The binder covered a patch of β-strands and adjoining loops on a DUF4926 domain-containing protein from Bacillota, where aromatic and aliphatic side chains lay among glutamates and glutamines. All structures and binding effects described here were predicted by computation, and none was measured.

Target sequence: MKFKEFDTVKILANFTDDGVYEGEIGTILLAYTEPSEAYEIEVNNEDGTQKAQIVALPDQLELLRSSASIQSDVPDI

Starting minibinder, 73 residues: RRYRLRLISENEAEARTPDGSISVIARFDPETDTITELELDARYPVSDARLRAMLDFIARTLRVYLEYLARAA

Co-folded model of the target and the binder:
Amino acid sequence: MKFKEFDTVKILANFTDDGVYEGEIGTILLAYTEPSEAYEIEVNNEDGTQKAQIVALPDQLELLRSSASIQSDVPDI
Amino acid sequence: RRYRLRLISENEAEARTPDGSISVIARFDPETDTITELELDARYPVSDARLRAMLDFIARTLRVYLEYLARAA
């Protein structure tokens, strides 16, 4: 699977019926393997409330941050 | 609150808290748009509001998946 649960992704296509457009940020909730690879994505409003839950194909998503990536802590807080 | 989701079948899913302390397995009926069966496994009491939120999340997730399957057919 190209993405995993809780990855942060950029939406690369318009989901007009859901009010979600290219460039918006989403979070992977679930990965499907059948009938083919697909992802259920949560997209939130700026205030943190949920805007939509959509299904996107791997080609419609760009990885912004892996949930499993080791990110260095900000050294100086 | 983030919940971990697991698809069991096209009409059944599990939602868990990240630490695993609360798990809900629920079956969804797309014709009535309702949860028809549920199993709650929790280490401590779960408020009605939290249970409702977890069930709503399961129902929304399954509805979205079923719509995807119908579109892909």

The starting design met the target mainly through a strand and a helix. In and just before the first strand, binder R2 and R4 lay against target F6, with R4 also forming a salt bridge to target E5, while binder L5 and L7 covered target L29, L30 and Y32. Along the helix, binder F57, R60, T61, V64, Y65, Y68 and A72 ran from target L29 and Q53, past E40 and Y32, to P35. Each trial was compared with its parent, the best design up to that point.

Trial 1 combined L5P with Y68E and was predicted to be strongly deleterious. In the parent, binder L5 rested on target L29, and binder Y68 on target Y32, P35, A38 and V55. The variant could not be placed reliably on the target. Proline tends to disrupt a strand, and glutamate puts a charge where a ring had covered largely nonpolar surface, so either mutation could have been responsible.

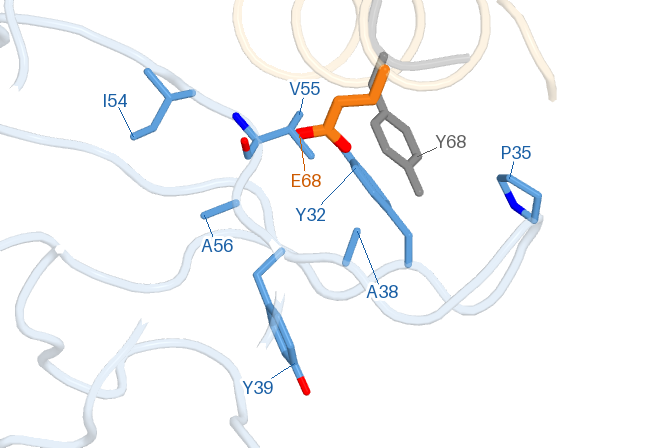
Y68E near target Y32, P35, A38 and V55, with the variant laid onto the parent's pose, the old side chain in gray, the new one in orange and target residues in blue. The close-ups each come from a single predicted structure, whose polar contacts are dashed; a bond that most other predictions lack is treated as absent in the text.

Y65F, in trial 2, was predicted to be neutral and was not kept. Phenylalanine at this helix position lay against target Y32 just as tyrosine had, suggesting that the ring supplied the useful contact and the hydroxyl added little in this parent.

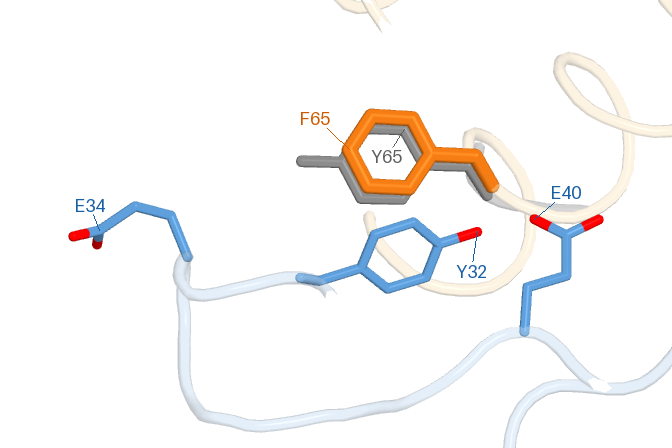
Y65F beside target Y32, E34 and E40.

In trial 3, the first-strand mutation R4T was predicted to be deleterious. Threonine still touched target E5 and F6, but the salt bridge to E5 was gone. Elsewhere, binder L7, R60 and V64 lost their packing against target Y32, Q50 and Q53, respectively. Giving up a polar link and gaining nothing in exchange may have loosened the wider interface.

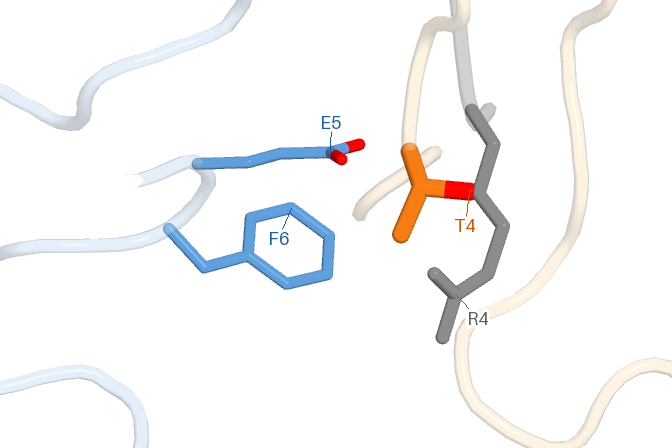
R4T with target E5 and F6.

Trial 4 paired R4P with R6H in the same strand, and the predicted effect was neutral. Binder P4 kept contact with target F6 but not E5, and binder H6 made no lasting contact where arginine had grazed target L30. Binder L7 came away from target Y32, and binder R60 from target Q50. However, binder R2 gained a hydrogen bond to target T27 and packing against T27 and L29, which may have offset the losses. The parent was retained.

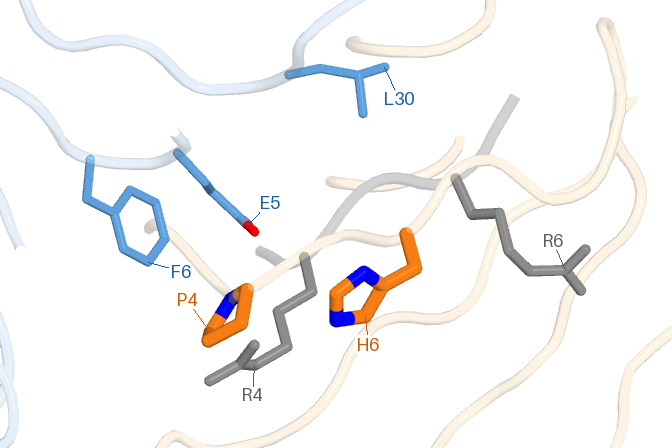
R4P and R6H with target E5, F6 and L30.

R4K and L5A, tested together in trial 5, were predicted to be deleterious. No dependable bound arrangement emerged to compare with the parent's contacts at target E5, F6 and L29. Lysine preserves the positive charge, whereas alanine removes most of the side chain that reached L29. That made L5A the likelier cause on chemical grounds, though neither was tested alone.

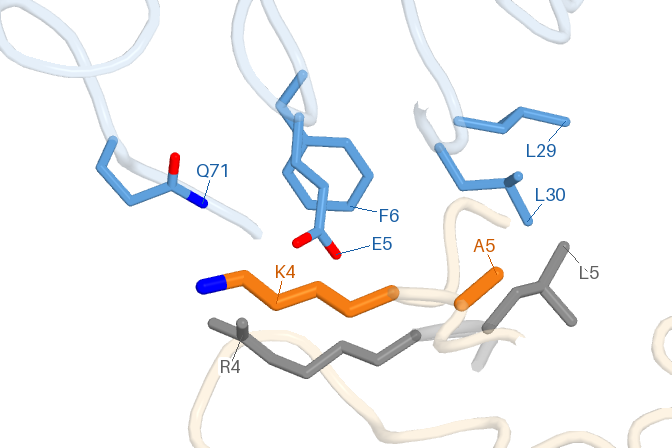
R4K and L5A near target E5, F6, L29 and L30.

Trial 6 introduced R2V, F57E and T61N, a set predicted to be strongly deleterious. In the parent, binder R2 touched target F6 from a loop. On the helix, binder F57 lay against target L29 and Q53, while binder T61 met target E40 and hydrogen-bonded to Q53. The variant's position on the target was uncertain. A carboxylate replacing an aromatic ring on this already acidic surface was a plausible liability, but its effect could not be separated from the other two.

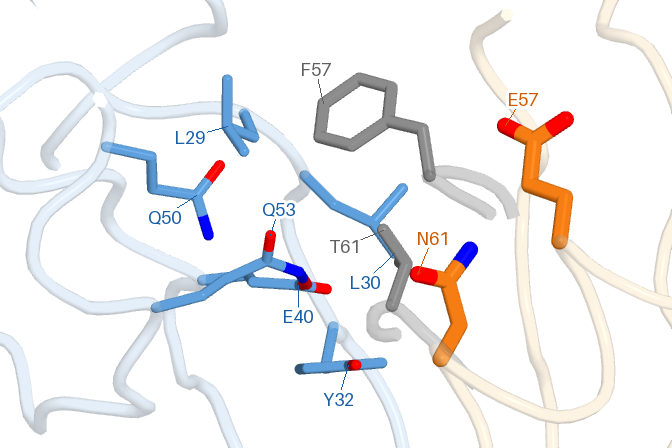
T61N and F57E with target L29, E40, Q50 and Q53.

For T61K alone, in trial 7, the prediction was strongly deleterious. The compact threonine had fitted against target E40 and Q53, whereas the lysine variant had no trustworthy docked structure. Although a positive charge near E40 might look attractive, there was probably too little room for so long a side chain in the middle of the helix face.

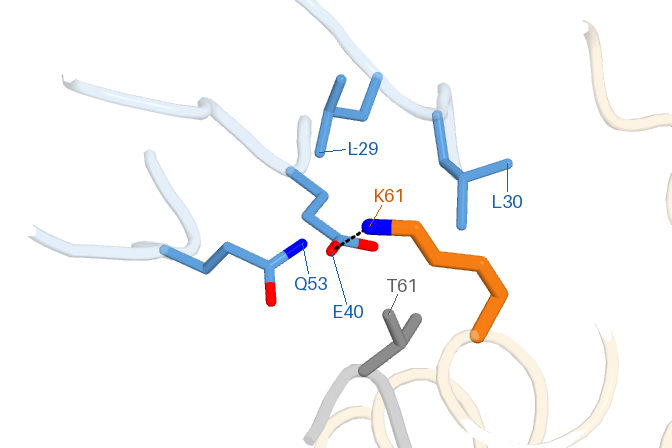
T61K among target L29, L30, E40 and Q53.

Trial 8 made the mutation L5W, which was predicted to be strongly deleterious. Leucine had reached from the first strand to target L29, and with tryptophan the binding mode was unresolved. Both residues are hydrophobic, so the likely problem was shape, with a broad, rigid indole unable to use the space that suited leucine.

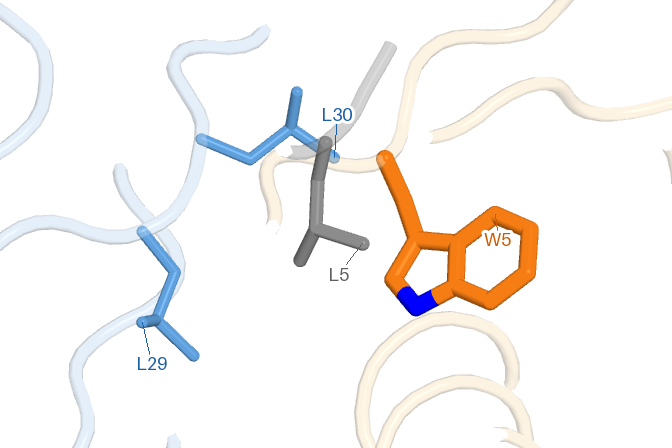
L5W beside target L29 and L30, with the variant superimposed on the parent's pose.

R4I and A72P made up trial 9 and were predicted to be deleterious. Binder I4 kept target F6 but lost E5. At the end of the helix, binder P72 no longer held alanine's contact with target P35, and binder Y68 lost P35 too. Proline may have distorted the last helical turn, but with both ends of the interface giving up contacts, the cost could not be assigned to one mutation.

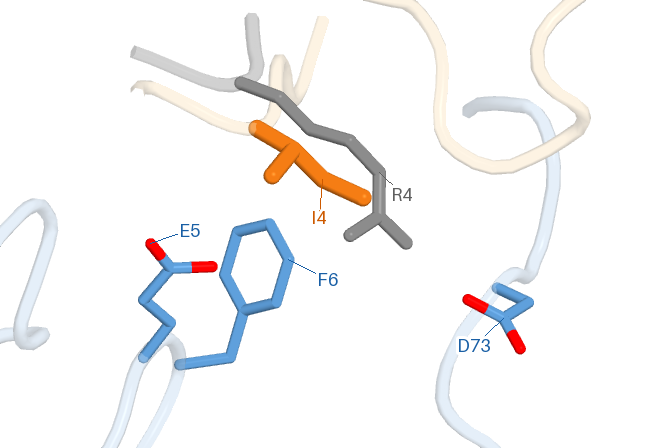
R4I near target E5, F6 and D73.

In trial 10, A72F was predicted to be beneficial. Alanine had touched only target P35, while phenylalanine extended from the end of the helix to S36 and L57 as well. The larger ring presumably helped by covering loop surface beyond the reach of a methyl group. This variant became the parent.

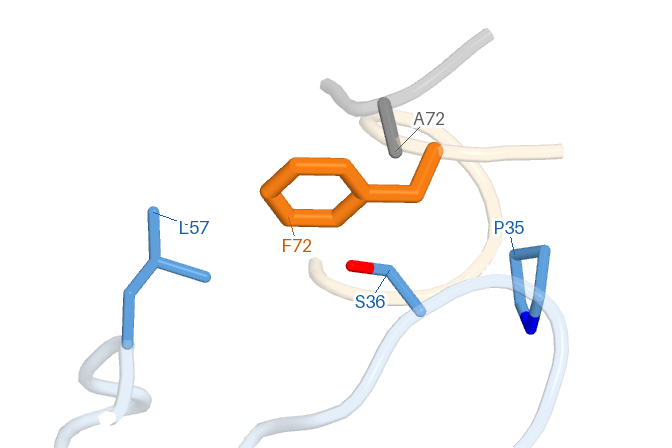
A72F with target P35, S36 and L57.

Trial 11 applied R4Q, T61S and F72M, which together were predicted to be strongly deleterious. Binder Q4 stayed against target E5 and F6 without the salt bridge, and binder M72 reached only target P35. Binder S61 kept the hydrogen bond to target Q53 and added one to E40. Meanwhile, binder L5, F57 and V64 lost contact with target L29, Q53 and I54, respectively. The added hydrogen bond apparently could not make up for such widespread losses.

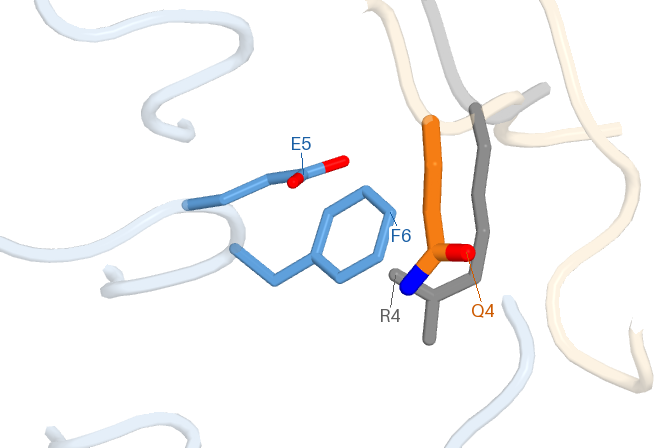
R4Q beside target E5 and F6.

R4H, the sole mutation of trial 12, was predicted to be beneficial. Histidine preserved the packing against target E5 and F6 and replaced the salt bridge to E5 with a hydrogen bond. The salt bridge itself was therefore dispensable. A compact ring with polar nitrogens may have suited a site that offered both a carboxylate and an aromatic neighbour. R4H was carried forward.

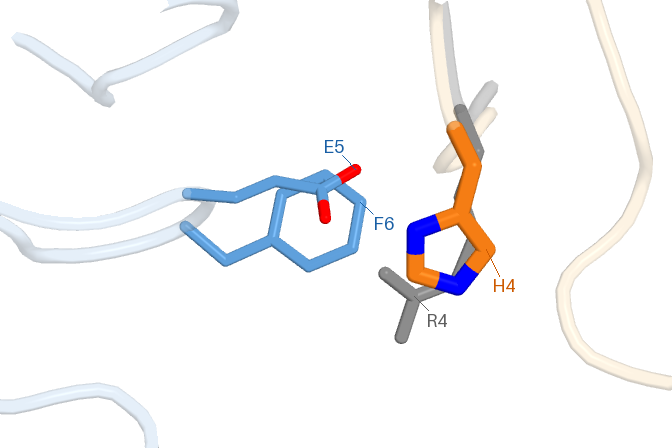
R4H beside target E5 and F6.

Trial 13 joined A13L to the reversion F72A, and the pair was predicted to be beneficial. In the second strand, binder L13 just brushed target L30, where alanine had made no regular contact. Binder A72 gave up target S36 and L57 and only skimmed P35.

Other contacts shifted as well. Binder R60 and T61 gained packing against target Q53 and E40, respectively, and a hydrogen bond to the backbone of target E34, made by binder Y68 in the parent, now came from binder Y65. Binder L7 lost target L30, and binder Y68 lost target Y32. The benefit may have come from this reseating of the helix, though neither mutation could be credited alone. Both passed into the new parent.

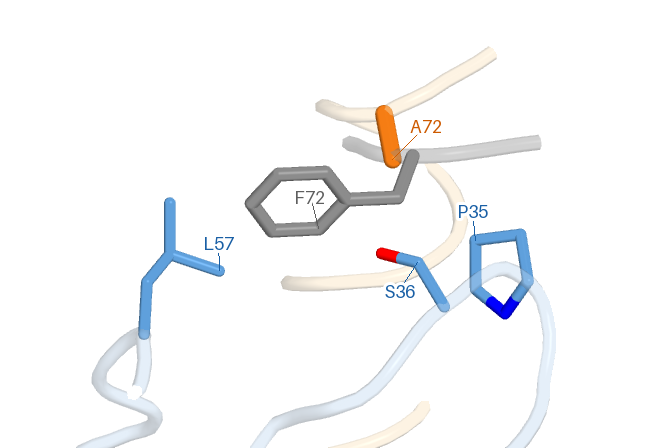
F72A with target P35, S36 and L57.

With Y65H, trial 14 was predicted to be deleterious. Histidine still lay against target Y32 but lost the hydrogen bond to the backbone of target E34, probably because it lacked tyrosine's reach. This was compatible with the neutral Y65F result, since phenylalanine kept a larger, less polar ring and was tested in a parent whose Y65 did not make that bond.

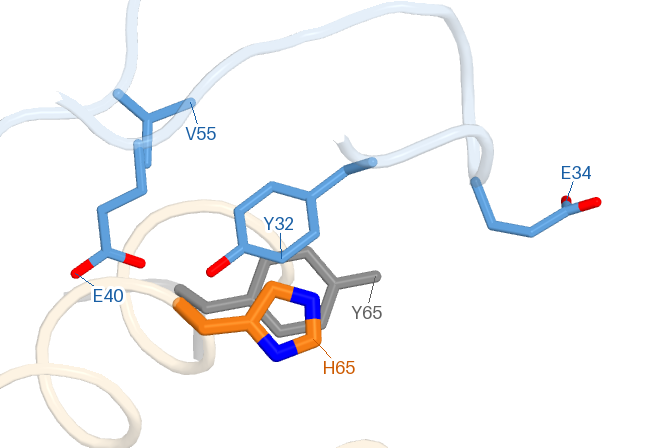
Y65H near target Y32, E34, E40 and V55.

D41A, in trial 15, was predicted to be neutral. Neither aspartate nor alanine at this fourth-strand position made persistent contact with the target. Removing a negative charge away from the interface brought no evident advantage, even against an acidic partner, and the mutation was dropped.

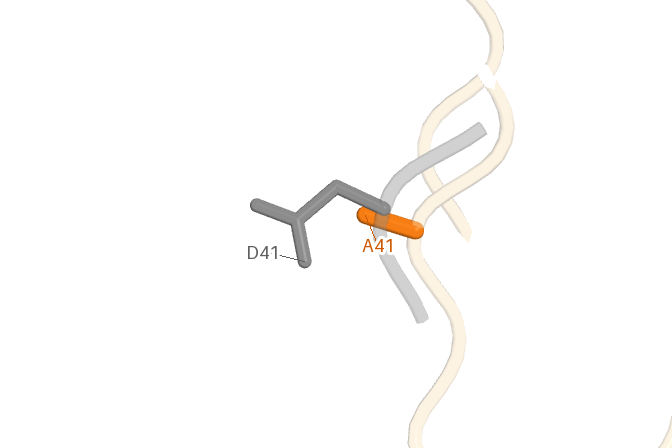
D41A on the binder, with no target residue near enough to be drawn.

Trial 16 brought together P18L, E31R and L38Y and was predicted to be beneficial. Proline had not engaged the target from its loop, but binder L18 settled against target F6, joining binder R2 and H4 around that ring. Binder positions 31, in a loop, and 38, in the fourth strand, had no sustained target contact before or after. The added hydrophobic contact was the most direct explanation, although P18L was not tested alone. All three mutations were kept.

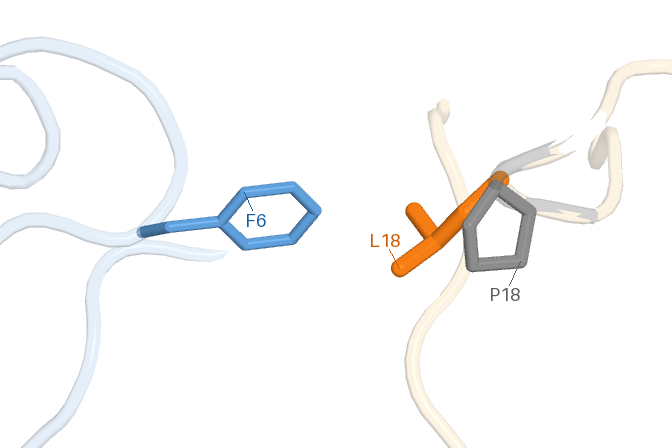
P18L beside target F6.

In trial 17, R1S, T34R and E39G were predicted to be neutral as a group. Binder position 1 lay at the N terminus, and positions 34 and 39 in the fourth strand. None engaged the target consistently with either side chain, which probably explained the lack of effect. The parent stayed unchanged.

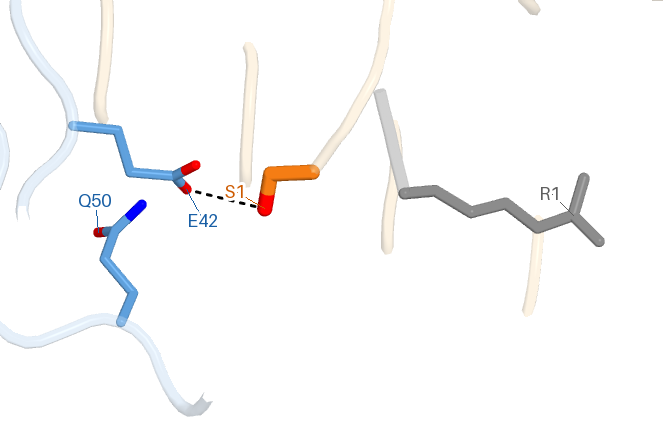
R1S with target E42 and Q50.

The best design overall came from trial 16 and differed from the start by R4H, A13L, P18L, E31R and L38Y. It was predicted to be a large improvement on the starting design, and its interface was modelled with confidence.

Final sequence: RRYHLRLISENELEARTLDGSISVIARFDPRTDTITEYELDARYPVSDARLRAMLDFIARTLRVYLEYLARAA

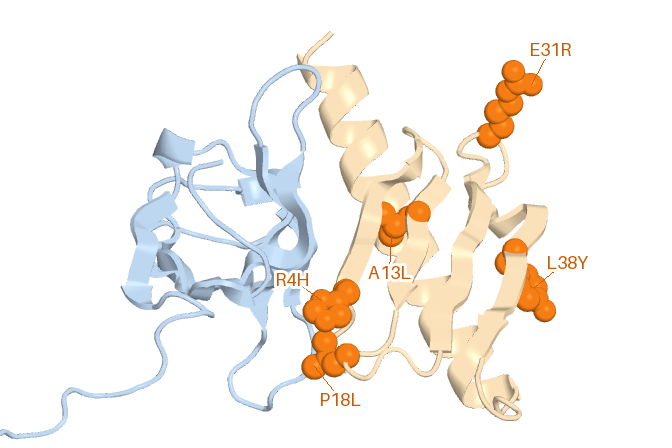
The final complex, with the target in pale blue, the binder in pale orange and the side chains that differ from the start as orange spheres.

Against this target, the predictions favored closely fitted hydrophobic packing supported by a few hydrogen bonds. On the strand side, histidine did best at binder position 4, engaging both target E5 and F6, while binder R2 and L18 also covered F6. Leucines at binder positions 5 and 7 matched target L29, L30 and Y32.

On the helix, the favored design kept an aromatic F57 against target L29 and Q53, hydrogen bonds from R60 and a compact T61 to target Q53, and a small hydrophobic V64 against target E40, Q53 and I54. Tyrosine suited binder position 65, offering a ring for target Y32 and a hydrogen bond to the E34 backbone, and position 68, where it covered target P35, A38 and V55. Phenylalanine at binder position 72 helped in one parent but was not required.

The predictions argued against tryptophan at binder position 5, lysine at 61, histidine at 65, and giving up the polar link to target E5 without a compensating contact. Less directly, because these came in combinations, they also disfavored proline or alanine at binder position 5 and glutamate in place of the aromatic rings at 57 and 68.